A binder to this site had to cover a surface rich in aromatic and aliphatic side chains, spread over helices and loops, without stranding the polar groups among them. The target was a Shewanella protein containing an antitoxin Xre/MbcA/ParS-like toxin-binding domain, and the binder was a nanobody. All structures were computed, and every effect on binding was judged from a structure prediction model's assessment of the interface, not measured.

Target sequence: MSTAHTNYQELKNALKCFFSVEEQMYLIPILLSWAGNAEKAMFWFNHQKIPAFGGQTAKLVCENGNQTLFMEYIHSAELGGYA

Starting nanobody: QVQLVESGGGLAKPGGSLRLSCVATGTIFNLIATGWYRQAPGKDRELVAEITSFGIIKYADSVKGRFTISRDDAKNAVYLQMSDLKSEDTAVYYCNIRRALSMMFPDDYESYWGQGTRVTVSS

This is the structural model for those sequences.
């Protein structure tokens, strides 16, 4: 079993309570690209304060039922390289 | 480059009102927040009001209930409606925009400041 498969499954298990399968298929590769592995991606999700959300972490945004806003943030970040 | 054009400052009496405006020119990528700071003579610059790109609003305790921040995205503008003005509100007011260098690791950011608009509240 590859390390990439293990990382994907770890994030899927951790994030499935917040996101549909379709959302997971978009989100998980992005988080792994930014963080490098599942452990670092979950650390980011649980602990990185995001000023655009008033200093909330991604976890808190999602726990408050604002997963749609979090997905907008991720979409915005992926598009931010265009002028 | 981003430029901020401020207006609306001036002289007011206690209990009066003023409306500050700030219009941004240029393209703003990775916007975190926009807002107003103020600096009275001999004091440090302090946050007055801020609204984030996702709509979270914060006010200094000293202005809650008297000042209202709002944003017009179509005009790239942010406004500060100041009501029930007090002498302690006298300061130079600065428009601020913060943008992230990375949306995933937003601890690194750039700030853009206007030139300031003076508000004087005196009887």

Numbering runs sequentially along each chain, without an antibody scheme. At the start, the binder's CDR1 lay against target Pro51 and Tyr82, CDR2 covered the loop around target Ala52 and a neighbouring helix, and CDR3 reached target Trp34, Trp44 and Tyr73.

## Step 1: Positions 29 and 53

The swaps F29Q in CDR1 and S53A in CDR2 together scored above the start and gave the new working design. Binder Phe29 had rested on target Tyr82, whereas Gln29 found no lasting partner. Binder position 53 only grazed target Ala52 either way, and binder Met104 picked up target Ala35. The aromatic contact seemed dispensable, but neither swap could be credited alone.

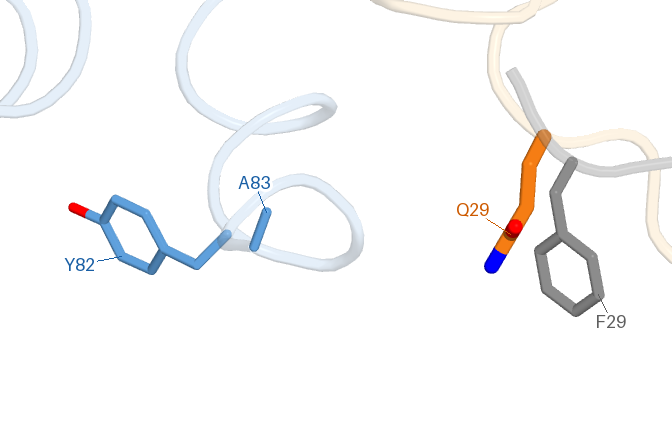
F29Q near target Tyr82 and Ala83, with the old side chain gray, the new one orange and target residues blue. In every panel, a dashed line is a polar contact in that particular model; the text follows the consensus of the predictions, so the two can differ.

## Step 2: Position 103

M103I, in CDR3, was predicted to be deleterious and was dropped. Like methionine, isoleucine lay against target Tyr73 and Ala77 and kept a backbone hydrogen bond to Tyr73. Binder Met104 lost target Ala35, so the branched residue may have shifted its neighbour in this version of the loop.

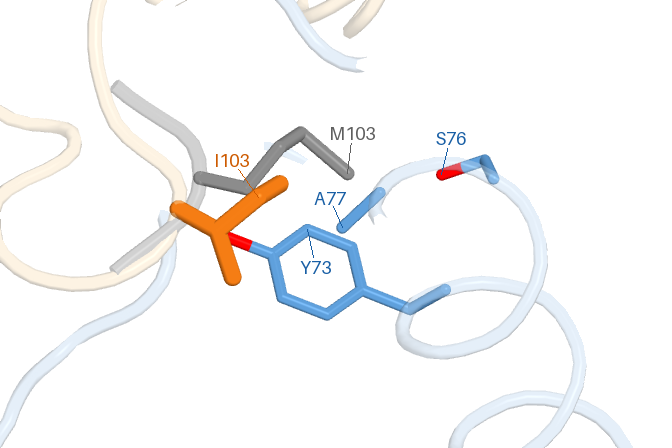
M103I beside target Tyr73, Ser76 and Ala77.

## Step 3: Positions 105 and 107

With F105I and D107F in CDR3, the design scored far below the working design. The original residues had only brushed the target, Phe105 at Trp44 and Gln48, and Asp107 at Gln48 and Lys49. The variant could not be placed reliably, and such slight contacts did not explain why.

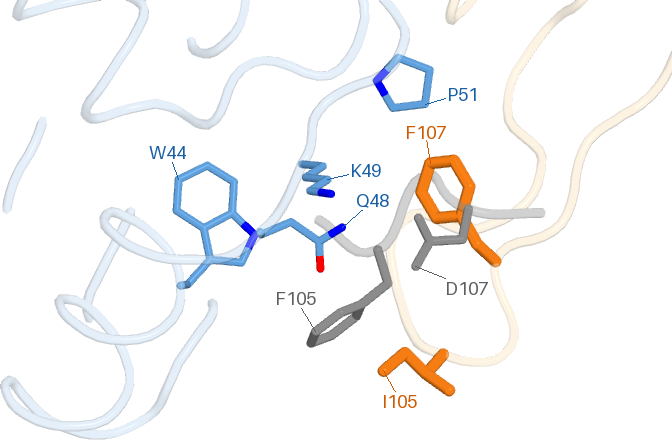
F105I and D107F laid onto the earlier design's pose, near target Trp44, Gln48, Lys49 and Pro51.

## Step 4: Positions 32 and 104

Pairing I32L in CDR1 with M104S in CDR3 was predicted to be strongly deleterious. Binder Ile32 had covered target Pro51, while Met104 had nestled among target Trp34, Ala35 and Trp44. No dependable binding geometry emerged. A small, polar serine would probably leave that hydrophobic pocket unfilled, though I32L may have contributed.

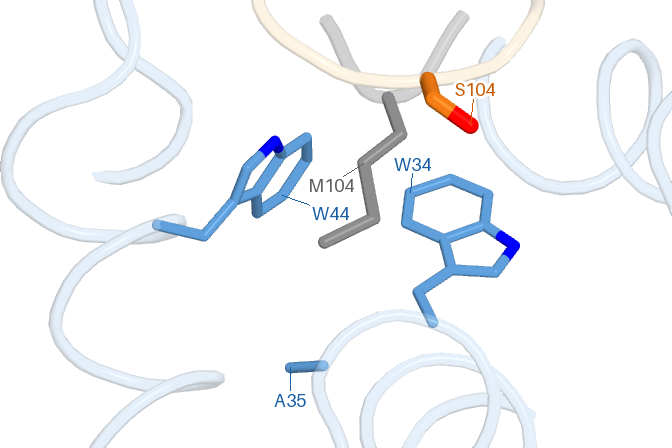
M104S laid onto the earlier design's pose, with target Trp34, Ala35 and Trp44.

## Step 5: Positions 54 and 104

F54T in CDR2, combined with M104F, scored below the working design. Binder Phe54 had spanned target Ala52, Phe53, Leu69, Glu72 and Tyr73, a patch that threonine seemed too small to cover. The variant's placement was uncertain, so what phenylalanine did at 104 remained unclear.

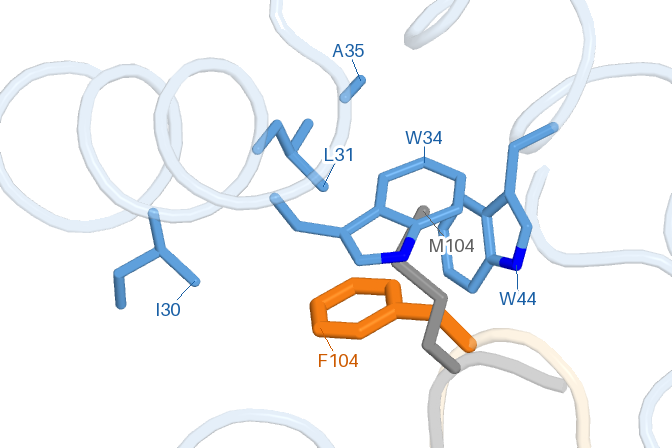
M104F with target Ile30, Leu31, Trp34, Ala35 and Trp44.

## Step 6: Positions 56 and 103

I56Q in CDR2 and M103Y in CDR3 were jointly predicted to be beneficial, and both entered the working design. Binder Gln56 lay along target Phe53 and Gly54, as isoleucine had. Tyr103 kept methionine's contacts and extended to target Trp34 and Ser76. That broader coverage may have outweighed the packing lost between binder Thr52 and target Ala52, and between binder Met104 and target Trp44, but the swaps were not tested apart.

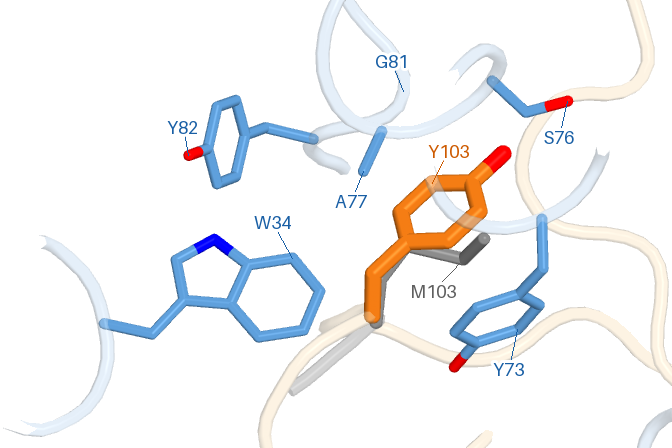
M103Y among target Trp34, Tyr73, Ser76, Ala77, Gly81 and Tyr82.

## Step 7: Position 104

On its own, M104F scored far below the working design. The ring gave up target Ala35, kept Trp34 and added packing with Trp44 and Ile74. Meanwhile binder Tyr103 lost target Trp34, which binder Phe105 now touched. Adjacent aromatic residues may have competed for room around that tryptophan.

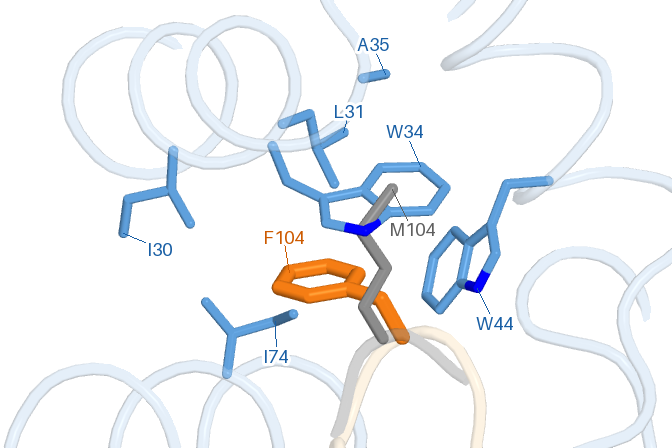
M104F among target Ile30, Leu31, Trp34, Ala35, Trp44 and Ile74.

## Step 8: Positions 30, 102, 103 and 104

N30S in CDR1, with S102N, Y103I and M104F in CDR3, scored above the working design and replaced it. Binder Phe104 reached target Ile30, Leu31, Trp34, Trp44 and Ile74, keeping the backbone hydrogen bond to Trp44. Ile103 gave up target Trp34 and Ser76 but added Ile74. Binder Ser30 formed a backbone hydrogen bond with target Ser76, where asparagine had only skimmed Tyr73, and position 102 stayed peripheral.

Both Ile103 and Phe104 had scored lower when introduced singly, so context mattered. A smaller residue at 103 plausibly let the ring settle deeper, although the swaps at 30 and 102 could also have helped.

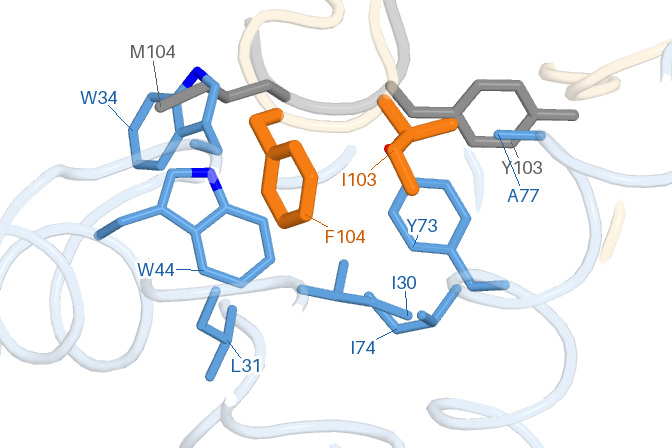
Y103I and M104F with target Ile30, Leu31, Trp34, Trp44, Tyr73, Ile74 and Ala77.

## Step 9: Positions 56 and 103

Q56N with I103L was predicted to be deleterious and was not kept. Binder Asn56 preserved glutamine's packing and its hydrogen bond to the backbone of target Gly54, and Leu103 still met target Tyr73, Ile74 and Ala77. Binder Phe105 even gained target Trp34. The contacts offered no clear reason for the decline.

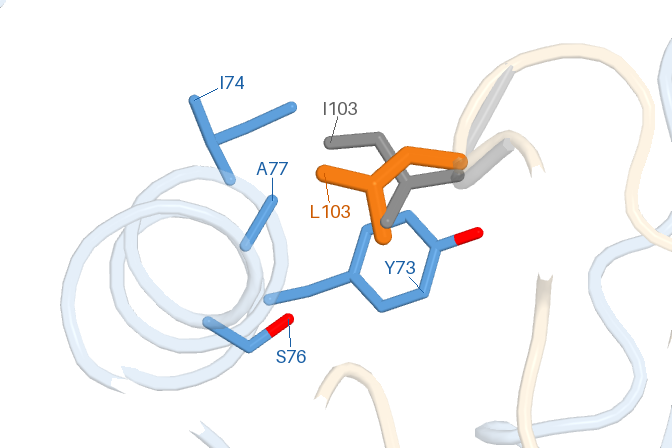
I103L against target Tyr73, Ile74, Ser76 and Ala77.

## Step 10: Positions 30 and 104

The variant carrying S30R and F104L fell far below the working design. It had no trustworthy docked arrangement. Arginine may have crowded the close approach of binder Ser30 to target Ser76, leucine may have underfilled the tryptophan pocket, or both.

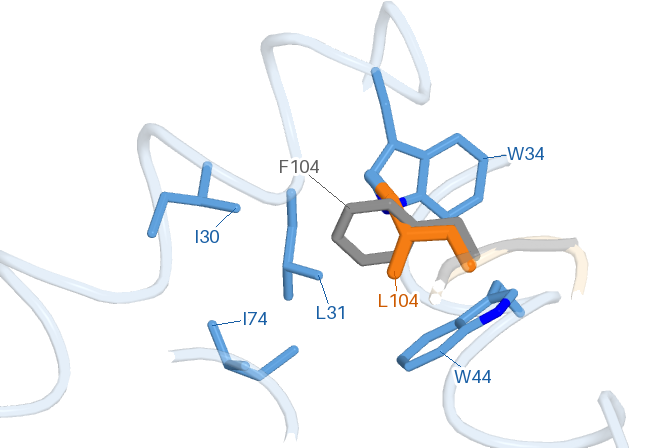
F104L with target Ile30, Leu31, Trp34, Trp44 and Ile74.

## Step 11: Position 105

F105N, in CDR3, was predicted to be beneficial and was carried forward. Neither the old nor the new residue held a consistent contact with the target. The visible gain was in CDR1, where binder Ser30 made new hydrogen bonds to target Ser76, including to its backbone. Replacing an unused hydrophobic ring with a polar side chain may have let the loops settle better, an indirect effect at most.

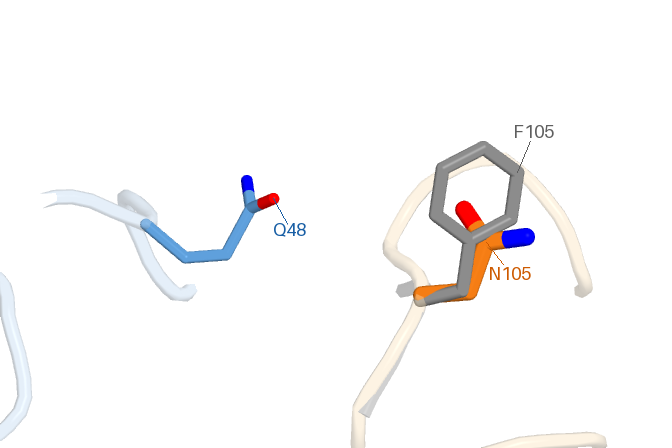
F105N near target Gln48.

## Step 12: Positions 54 and 99

F54M in CDR2 and R99N in CDR3 together scored far below the working design. Binder Met54 held on to target Ala52 and Phe53 but lost the helix residues Leu69, Glu72 and Tyr73. Binder Arg99 had both lain against and hydrogen-bonded to target Tyr82, and the shorter asparagine did neither. Either loss could have mattered.

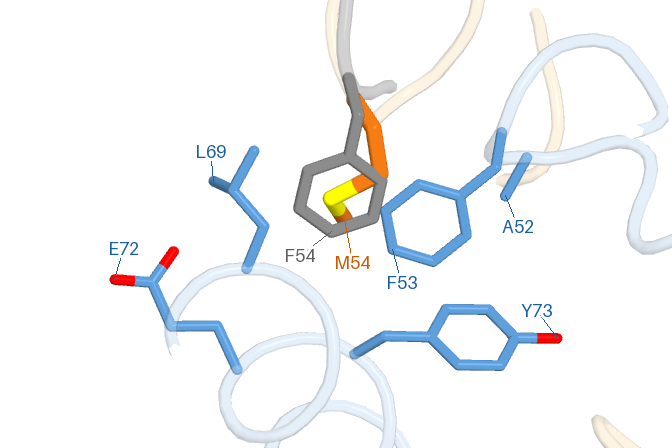
F54M with target Ala52, Phe53, Leu69, Glu72 and Tyr73.

## Step 13: Positions 54 and 99

A large penalty was predicted for F54L with R99G. Binder Leu54 packed only with target Phe53 and Leu69, and Gly99 left target Tyr82 unengaged. The losses spread, as binder Gln56 slipped off target Phe53 and binder Phe104 off target Ile74. A new hydrogen bond from binder Gln29 to the backbone of target Gly80 evidently did not compensate.

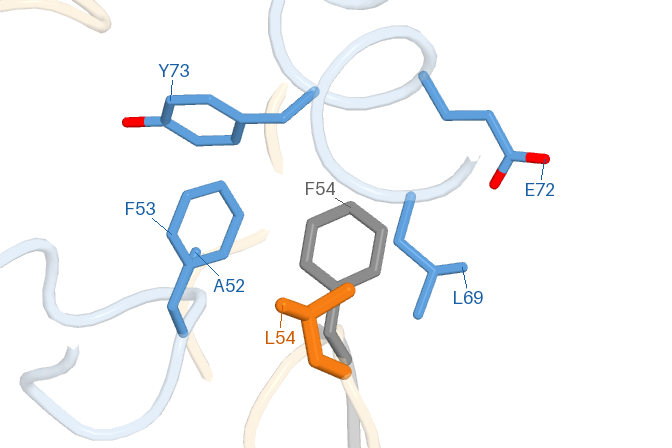
F54L with target Ala52, Phe53, Leu69, Glu72 and Tyr73.

## Step 14: Position 104

F104N alone was predicted to be highly deleterious. The model no longer settled on a convincing complex. An amide in the pocket formed by target Ile30, Leu31, Trp34, Trp44 and Ile74 would shed water with few polar partners in return, and would cover less surface than the ring.

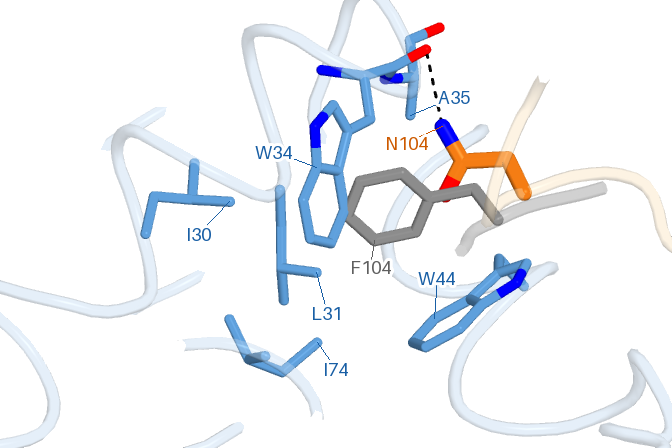
F104N with target Ile30, Leu31, Trp34, Ala35, Trp44 and Ile74.

## Step 15: Position 54

Tested by itself, F54L scored far below the working design. Leucine kept the backbone hydrogen bond with target Ala52 but lost packing with Ala52, Glu72 and Tyr73, and the bonding of binder Ser30 to target Ser76 was rearranged. With binder Arg99 intact, this isolated position 54. Hydrophobicity alone seemed insufficient, and a broad, flat ring was probably needed to bridge loop and helix.

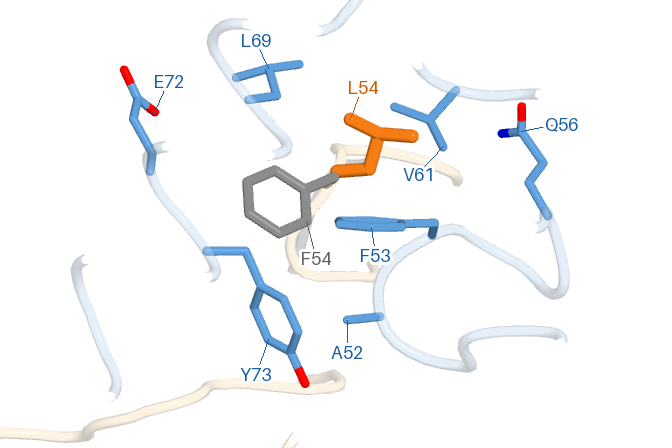
F54L with target Ala52, Phe53, Gln56, Val61, Leu69, Glu72 and Tyr73.

## Step 16: Positions 53 and 103

A53G in CDR2 plus I103P in CDR3 came in below the working design. Binder position 53 remained marginal to target Ala52. Pro103 retained target Tyr73 and Ala77, along with the backbone hydrogen bond, but lost Ile74. That loss, or the altered backbone flexibility that glycine and proline bring, may have been responsible.

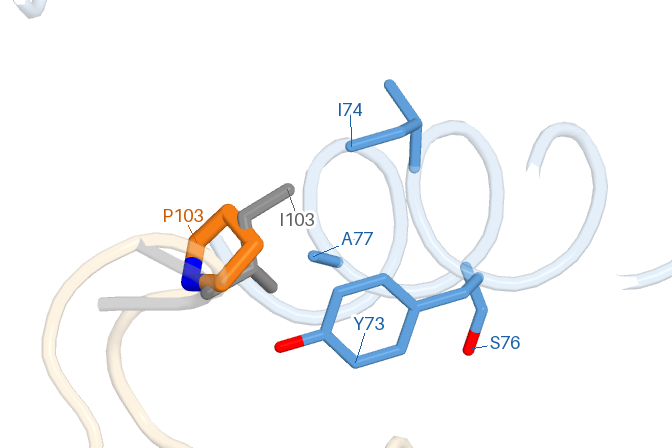
I103P beside target Tyr73, Ile74, Ser76 and Ala77.

## Step 17: Positions 53 and 103

Combining A53S with I103K was predicted to be severely deleterious. The binder's position on the target became uncertain. Serine at 53 merely restored the starting residue, so suspicion fell mainly on lysine, whose charge would suit the largely nonpolar surface of target Tyr73, Ile74 and Ala77 poorly.

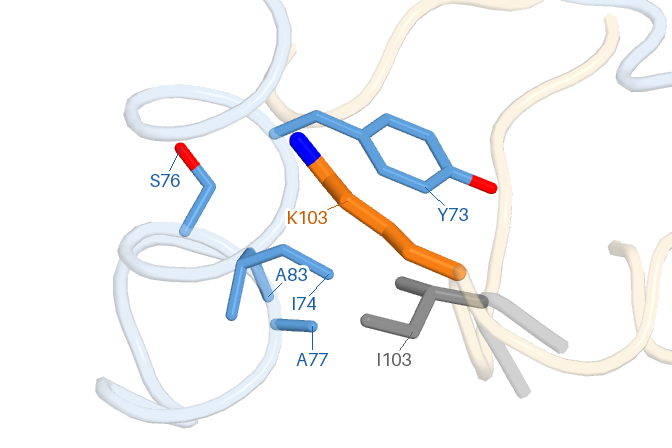
I103K with target Tyr73, Ile74, Ser76, Ala77 and Ala83.

## Step 18: Position 104

As a single swap, F104L scored far below the working design. Leucine touched target Trp34, Ala35 and Trp44, much as methionine once had, but lost Ile30, Leu31, Ile74 and the backbone hydrogen bond to Trp44. Binder Ser30 also lost its hydrogen bonds to target Ser76, and binder Phe54 left target Glu72. Filling this pocket appeared to steady the other loops too.

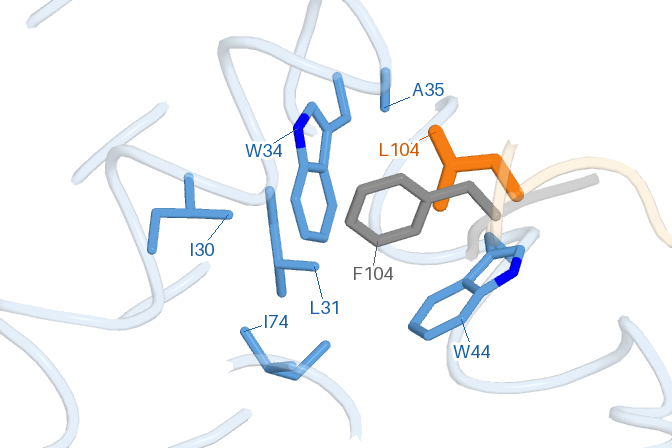
F104L with target Ile30, Leu31, Trp34, Ala35, Trp44 and Ile74.

## Step 19: Positions 32 and 56

I32D in CDR1 and Q56L in CDR2 were together predicted to be strongly deleterious. Binder Asp32 abandoned target Pro51, a nonpolar ring with little to offer a carboxylate. Leu56 left target Phe53 and could not reproduce glutamine's hydrogen bond to target Gly54. Binder Ser30 and Phe54 lost hydrogen bonds as well, and the blame could not be divided between the swaps.

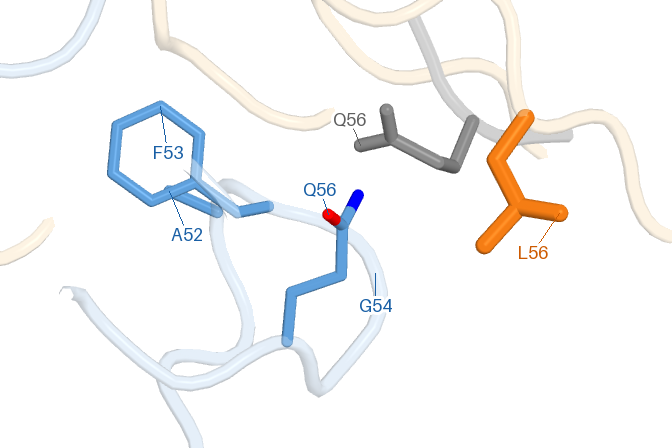
Q56L near target Ala52, Phe53, Gly54 and Gln56.

## What the predictions favored

The best design was the one from step 11, carrying F29Q, N30S, S53A, I56Q, S102N, M103I, M104F and F105N. It scored far above the start, with a confidently predicted interface.

Final nanobody: QVQLVESGGGLAKPGGSLRLSCVATGTIQSLIATGWYRQAPGKDRELVAEITAFGQIKYADSVKGRFTISRDDAKNAVYLQMSDLKSEDTAVYYCNIRRALNIFNPDDYESYWGQGTRVTVSS

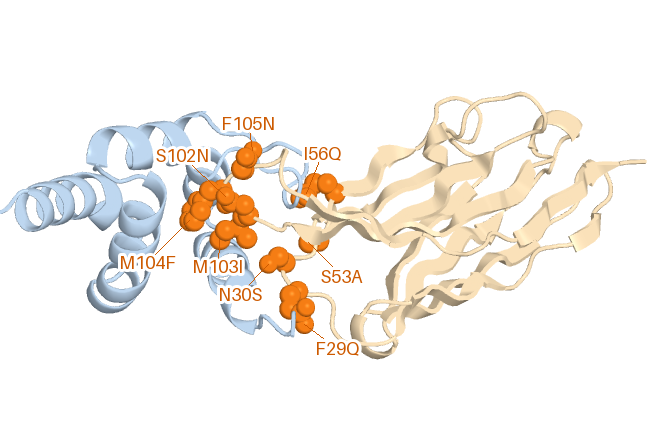
The final complex, with the target pale blue, the binder pale orange and side chains that differ from the start as orange spheres.

The predictions favored two aromatic anchors on the binder. Phe54 bridged the target's Ala52 loop and Tyr73 helix, and Phe104 filled the pocket around target Trp34 and Trp44. Phe104 succeeded in a background with compact, hydrophobic Ile103, but not in the one with Tyr103.

Around these anchors, the favored design placed nonpolar Ile32 and Pro106 against target Pro51. Its polar contacts joined binder Ser30 to target Ser76, binder Thr52 to the backbone of target Ala52, binder Gln56 to the backbone of target Gly54, and binder Arg99 to target Tyr82. At binder position 105, which made no lasting contact, asparagine was preferred to phenylalanine.

The clearest things to avoid were leucine at either anchor and a polar residue at 104. On the weaker evidence of paired swaps, the predictions also disfavored charge at binder positions 32 and 103, a bulky residue at 30, and shortening Arg99.